# A minibinder against a phosphodiester glycosidase domain

A lone tryptophan marked the site, lying in a loop just after a leucine and a lysine. The target was a phosphodiester glycosidase domain-containing protein from Gammaproteobacteria, and the binder was a 65-residue miniprotein. All structures were modeled, so every effect on binding is a prediction rather than a measurement.

Target sequence: MLAFTLAGCGAAAHAPHGSEVNLDGQSYRVVRLDLKHETLSLHWRDPATGAPFASIDALREWAGAHGQRVLFATNAGIYDANAAPLGLHVEDGKTLVPLNLAHGNPASGNFSLLPNGVFAIDRHGHASVETSAAFKAAGKPVRWATQSGPMLVIDGALNPHFLADSGSLKWRSGVCAKTPNEVVFAASEVPVNFHDFARLFRDQLGCRNALYLDGTISQLYVDGEGYAGAPSFMVKPYAGIFAVLVPQ

Starting binder: MLTPKERRRHERLLKLFEKQYKKEVKLYEAGMSSPSFEGEPGETTKDMVDNLKYLIKLEKKVLSQ

This is the structural model for those sequences.
Amino acid sequence: MLAFTLAGCGAAAHAPHGSEVNLDGQSYRVVRLDLKHETLSLHWRDPATGAPFASIDALREWAGAHGQRVLFATNAGIYDANAAPLGLHVEDGKTLVPLNLAHGNPASGNFSLLPNGVFAIDRHGHASVETSAAFKAAGKPVRWATQSGPMLVIDGALNPHFLADSGSLKWRSGVCAKTPNEVVFAASEVPVNFHDFARLFRDQLGCRNALYLDGTISQLYVDGEGYAGAPSFMVKPYAGIFAVLVPQ
Amino acid sequence: MLTPKERRRHERLLKLFEKQYKKEVKLYEAGMSSPSFEGEPGETTKDMVDNLKYLIKLEKKVLSQ
């Protein structure tokens, strides 16, 4: 059958697209964004109510009520028991949660695994993934940022704390900036350990630096394709959401 | 209903989870409580056993359809 796609509007010609990637028998959904053509933004709370969106479904519903369509969305960095970001969270240049350089606390979950890091987009639309220490040392202003952890890939090396035969199998999501304009998000379609997930970014996706975004629930949504990652019944409230929004 | 490809994938996952489950049970029974860098911070060997038990149950349910 001919896969017929009419470009109904200009946004459809540059719409985010998911691809399936298989590495060692494990399947991943991968979305590549070109920031020269797609505007990525970070969301946490409904501006009118102050309440966290808490889910991609809620963000999609809000966007629809405001004349917008979500072309892509995924959970952002790790958060606390109150659905608040554990570290740096910047929306449109406004720092809502400051950079967190506190040392490892097992109660902070995966954020306490070192090194943690920052995914950021600056005022020029240039993306980066850096350790939190390197991000602080650079001192650069950012437009959108999430702090999370652990780093999956650090200057071309897998995080040395990961064990290849770990039994900690989770639906996982992560991000890298392959270039300042090319951002790659990935979500595992099956539970995987940190080691295997890090190898996806370094060995398959070619990332020098990659950051883990979520440890227990991971969802990635692409308009026209649906959700990838953890089954919907397992989804719990989360804090930040990265999205590509366009006018309807 | 699962396609043949989907069924084979779930069968492979079930085998993987069962193999890992037996490994984690042995570690738990040997009194190894928490290798913090083998899993998530704060995740115990018991938590890994429980999670794998759940994944096995889920895969068996999928394959029984």

Each step was compared with the baseline, the best design up to that point.

## The binder's loop and surrounding helices

Step 1. With G39Y in helix 2 and E43R in the loop, the binder was predicted to grip the target worse. Neither it nor the starting design had a reliable pose, so contacts could not explain the drop.

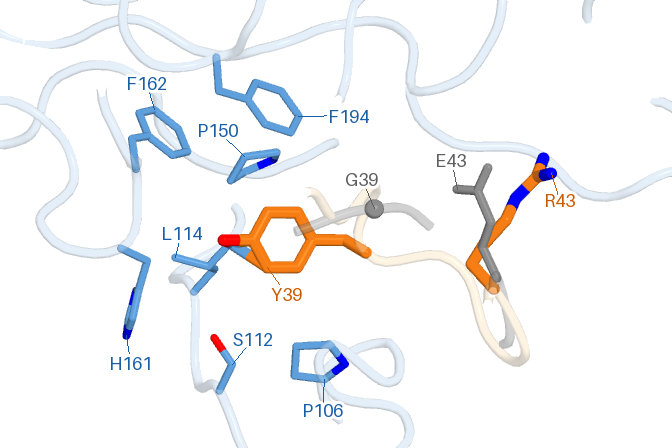
G39Y and E43R overlaid near target L114, H161 and F162, with old side chains gray, new ones orange and target residues blue. Throughout, dashed lines are the polar contacts of just the one model drawn; the text counts only contacts that most of the models share.

Step 2. The variant with Q20N in helix 1, E40D in the loop and N51Y in helix 3 was computed to bind more weakly than the baseline. Its placement was again too uncertain to interpret.

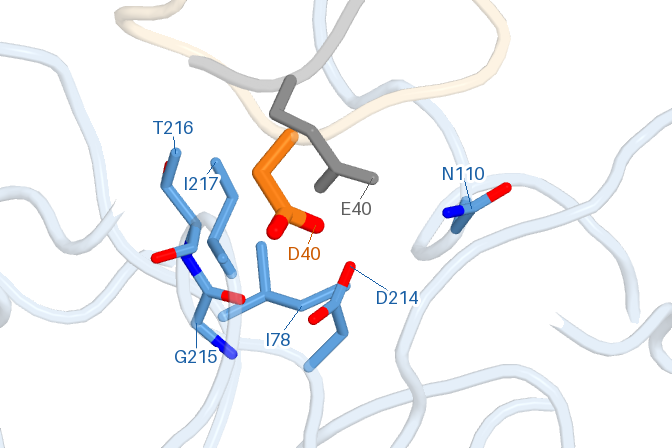
E40D overlaid near target I78, N110 and D214.

Step 3. Modeling suggested that, upon E40S, P41S and N51D, the binder lost affinity. These loop and helix 3 changes gave no dependable pose, and the start remained the baseline.

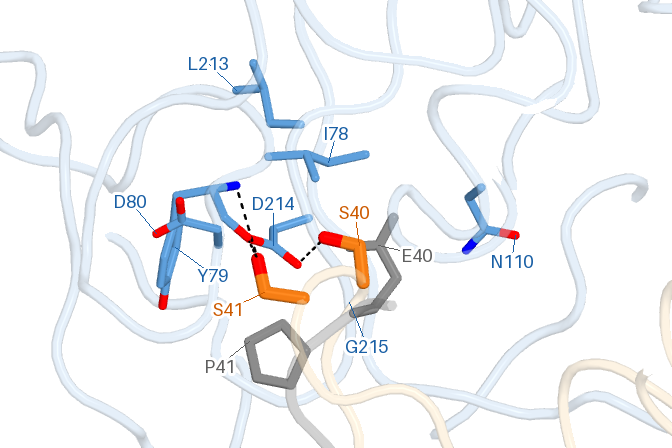
E40S and P41S overlaid near target Y79, D80 and N110.

Step 4. With Q20K and M48I, the binder was predicted to grip far better, and it became the baseline. A defined pose appeared, in which binder K20 hydrogen-bonded to the backbone of target S166 and lay against target L169. From helix 3, I48 rested on target G167. Lysine's long stem and charged tip plausibly suited neighboring nonpolar and polar groups, while glycine left room for a branched side chain. Neither change was tested alone.

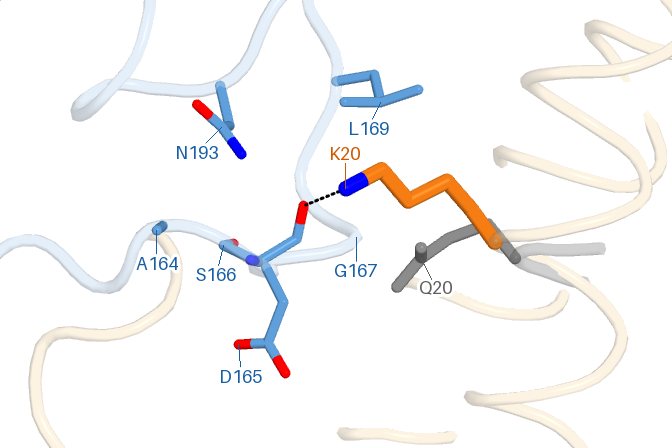
Q20K beside target S166, G167 and L169.

Step 5. The E40T, E43W and L55V variant was a far weaker predicted binder than the baseline and had no settled pose. Both loop glutamates had formed salt bridges with target K170, and binder E40 another with target R172. In helix 3, L55 had fitted against target W171 and P191. Lost charge pairing, a shorter hydrophobic side chain or both could have been responsible.

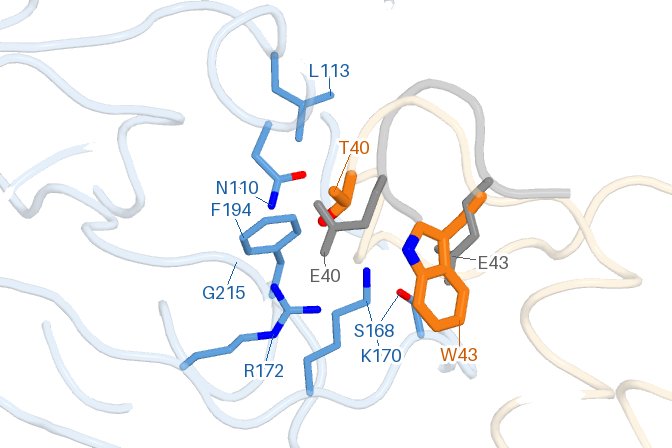
E40T and E43W laid onto the earlier pose, near target N110, K170 and R172.

## Along the target's tryptophan loop

Step 6. Modeling suggested that, upon L13W and E38D, the binder gained affinity, and both changes were carried forward. In helix 1, W13 kept leucine's contact with target V190 and added a hydrogen bond to the backbone of target G25. In helix 2, the shorter D38 hydrogen-bonded to target S166 and the backbone of target L163. E38 had sat close to target D165, so repulsion may also have eased. Elsewhere, binder F17 reached target V190, and binder E40 lost its bridge to target R172.

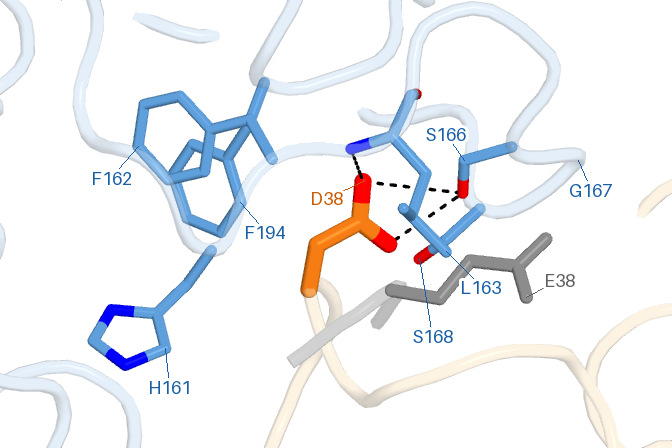
E38D beside target H161, L163 and S166.

Step 7. With E43L and L55W, the modeled grip was far worse, and no reliable pose remained. Leucine could not replace binder E43's salt bridge to target K170 or its hydrogen bond to target S168. Tryptophan may also have been too bulky for the space beside target W171 and P191.

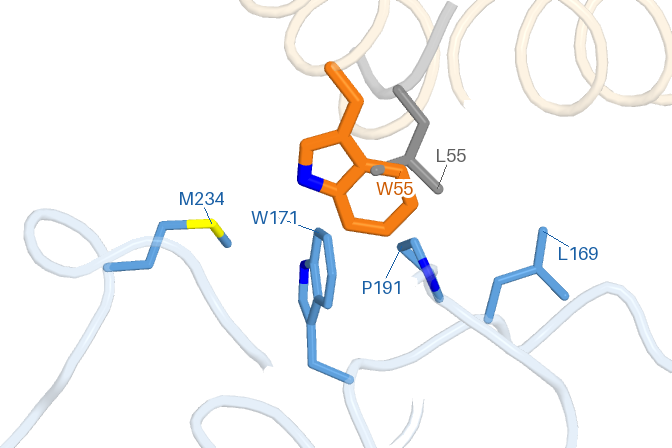
L55W beside target L169, W171 and P191.

Step 8. The K20M, K23Y and P41S variant was computed to be far weaker than the baseline, with an uncertain placement. Helix 1 gave up the amines that had bonded to the backbone of target S166 and paired with target D165. The loop lost a proline that had rested on target G109 and N110. The cost could not be assigned to any single change.

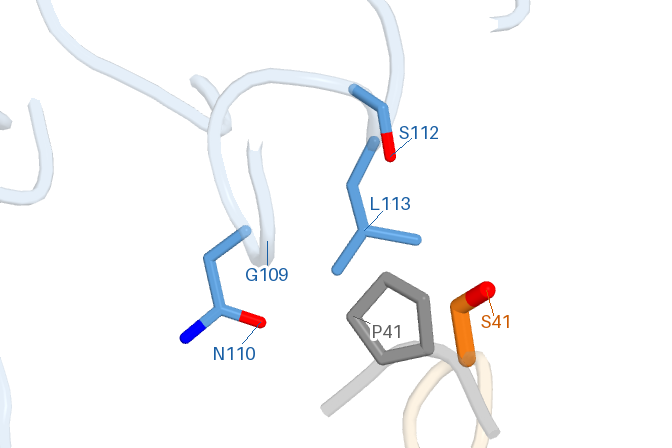
P41S laid onto the earlier pose, near target G109, N110 and L113.

Step 9. Upon K20R, N51L and L52E, the binder lost predicted affinity, and its pose shifted. All three original residues had touched target L169, with N51 hydrogen-bonding to its backbone. Binder R20 and E52 found no lasting partners, and L51 only grazed target W171 and M234. A carboxylate at position 52 was probably a poor neighbor for the target's leucine, although that change was not isolated.

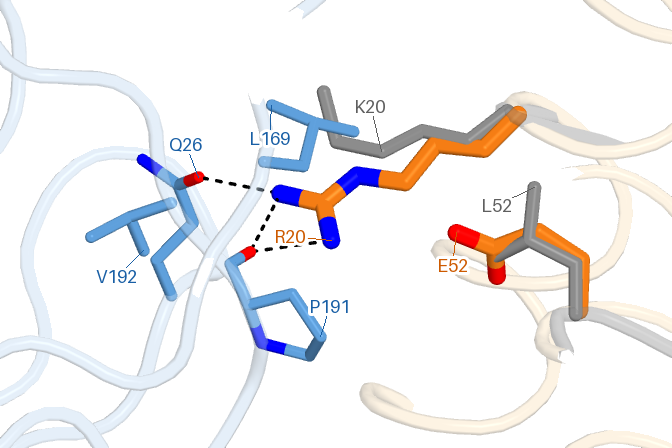
K20R and L52E overlaid near target Q26, L169 and P191.

Step 10. With F17I, K20Y and E40V, the binder was expected to grip about the same, and the baseline stayed. In helix 1, I17 only brushed target L169, whereas F17 had covered it and target V190. Binder V40 lost the hydrogen bond to target N110. Binder Y20 gave up lysine's hydrogen bond but spread across target D165, S166, G167 and L169, which may have offset the losses.

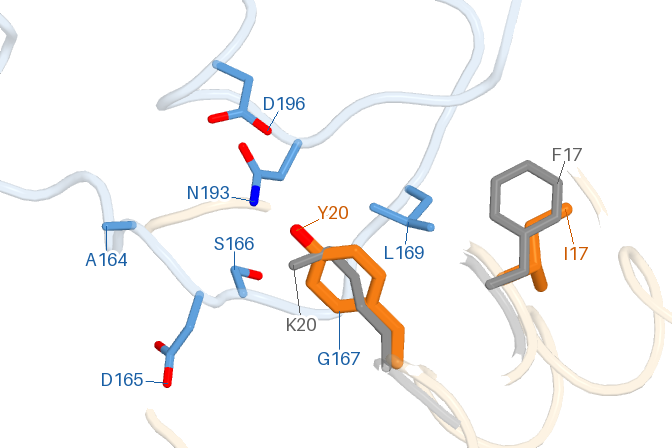
K20Y and F17I beside target D165, S166 and L169.

Step 11. The E40S and E43S variant was a far weaker binder in the model and lacked a trustworthy pose. Binder E40 had hydrogen-bonded to target N110, while E43 had engaged target S168 and K170. Serine is short and neutral, so leaving the target's lysine without its acidic partner was a likely cause.

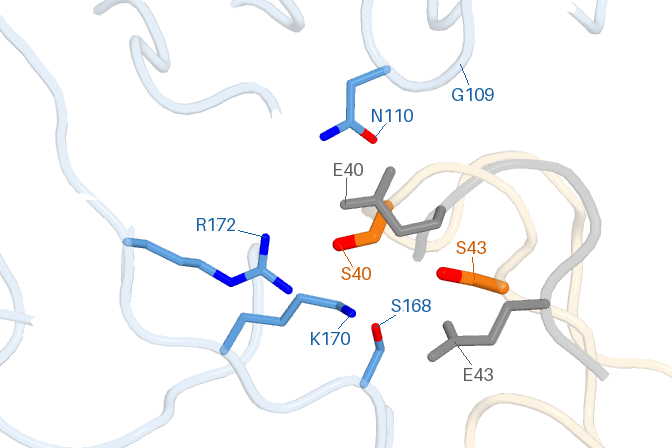
E40S and E43S beside target N110, S168 and K170.

Step 12. Modeling suggested that, upon K23I, N51L and L52S, the binder roughly retained its affinity, and the changes were not kept. Binder I23 lost the salt bridge to target D165, and S52 lost contact with target L169. Binder L51 traded a hydrogen bond for packing against target K170 and M234. The pose was different, so this said little about whether the old contacts were dispensable in the baseline arrangement.

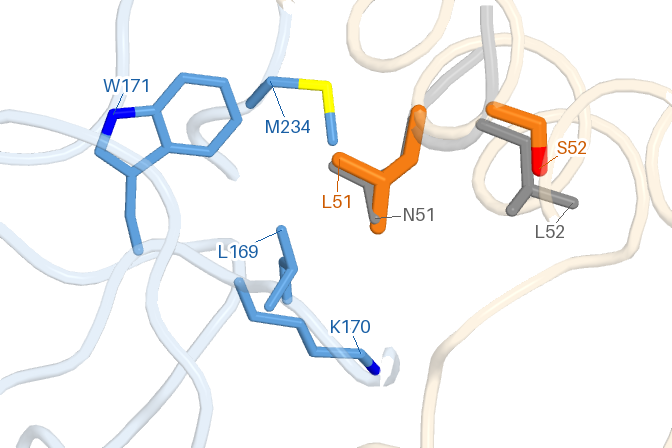
N51L and L52S overlaid near target L169, K170 and M234.

## The nonpolar flanks of the site

Step 13. With W13L, E40S and Y54F, the binder was predicted to grip better, and it became the baseline. The restored L13 still touched target V190 but made no hydrogen bond to target G25, and S40 scarcely reached target N110. In helix 3, Y54 had only skimmed target F233, whereas F54 settled against target M234. Removing the hydroxyl may have suited this nonpolar patch, though the credit could not be divided. That E40S was tolerated here pointed to E43S as the likelier problem in step 11.

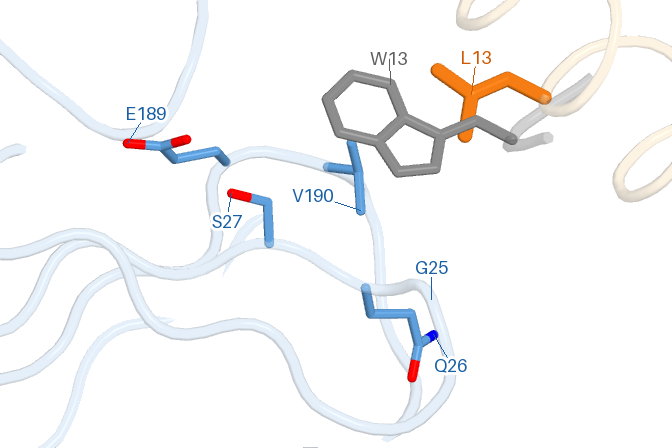
W13L beside target G25, Q26 and V190.

Step 14. The P41S and K46E variant was about level with the baseline in predicted binding and was not adopted. Binder position 41 exchanged contact with target G109 and N110 for target L113. Position 46, in helix 3, had no stable partner with either charge, which probably explained why the reversal was tolerated.

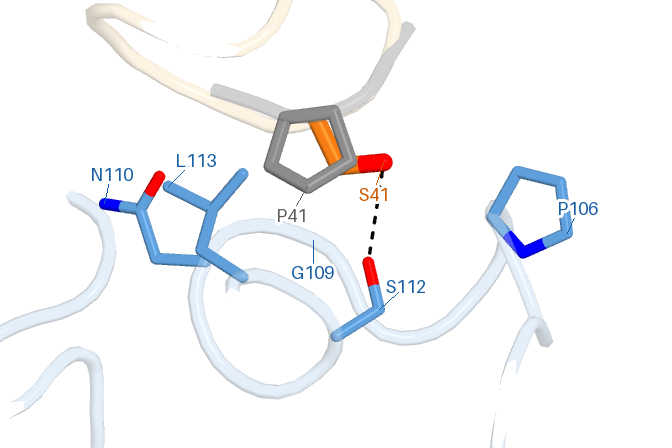
P41S beside target G109, N110 and L113.

Step 15. Upon F17W, F37I and D38W, the binder gained computed affinity, and all three changes were kept. Binder W17 maintained phenylalanine's contacts with target L169 and P191. In helix 2, I37 gave up the packing of F37 against target L113, L114 and H161. Next to it, W38 lay against target L113, H161 and F162, where D38 had by then made only glancing contacts. The large ring appeared to take over much of that patch. Binder S36 and S40 also gained hydrogen bonds to target G167 and S168, respectively, while binder E43 lost its bond to the latter.

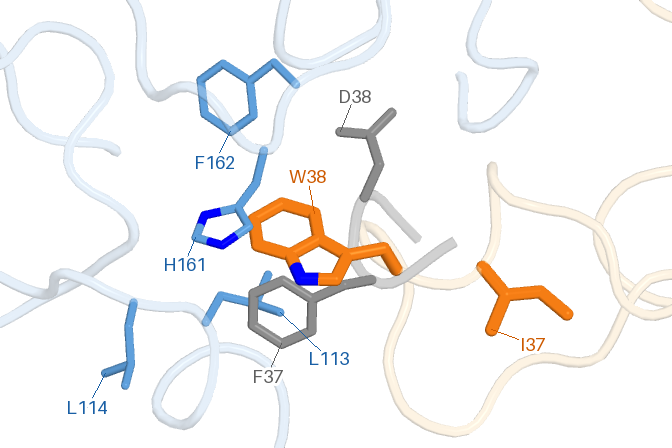
D38W and F37I overlaid near target L113, L114, H161 and F162.

## The whole interface

The step 15 design was the best overall and was predicted to bind far better than the start, with a confidently modeled interface. Its net changes were F17W, Q20K, F37I, E38W, E40S, M48I and Y54F.

Final binder: MLTPKERRRHERLLKLWEKKYKKEVKLYEAGMSSPSIWGSPGETTKDIVDNLKFLIKLEKKVLSQ

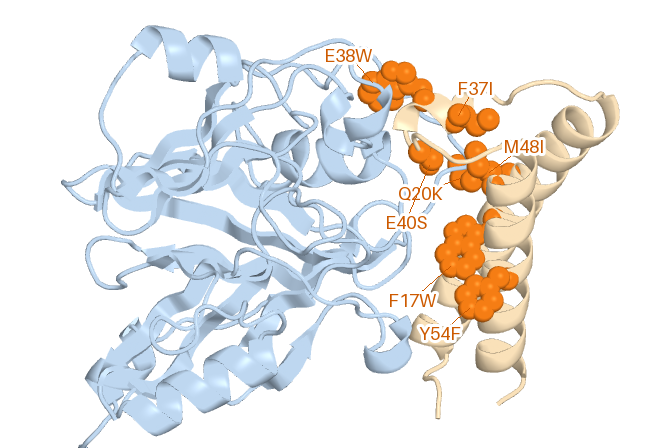
The final complex, with the target pale blue, the binder pale orange and side chains that differ from the start as orange spheres.

The predictions favored a binder that surrounded target L169 with nonpolar surface: an aromatic ring at 17, the stem of K20, and leucines at 52 and 55, the last also meeting target W171 and P191. On the flanks, they favored a large aromatic residue on helix 2 facing target L113 and H161, and a hydrophobic residue at 13 facing target V190.

Around that core, the preferred design paired binder E43 with target K170 and binder K23 with target D165. Binder K20, S36 and N51 hydrogen-bonded to the backbone of the same target loop. Binder positions 40, 41 and 46 appeared more permissive, and tyrosine was tolerated at 20.

The predictions argued most consistently against replacing binder E43, since every variant lacking it fared worse. They also disfavored variants with valine or tryptophan at 55, or an acid at 52. These changes always came with others, so each warning remains an inference.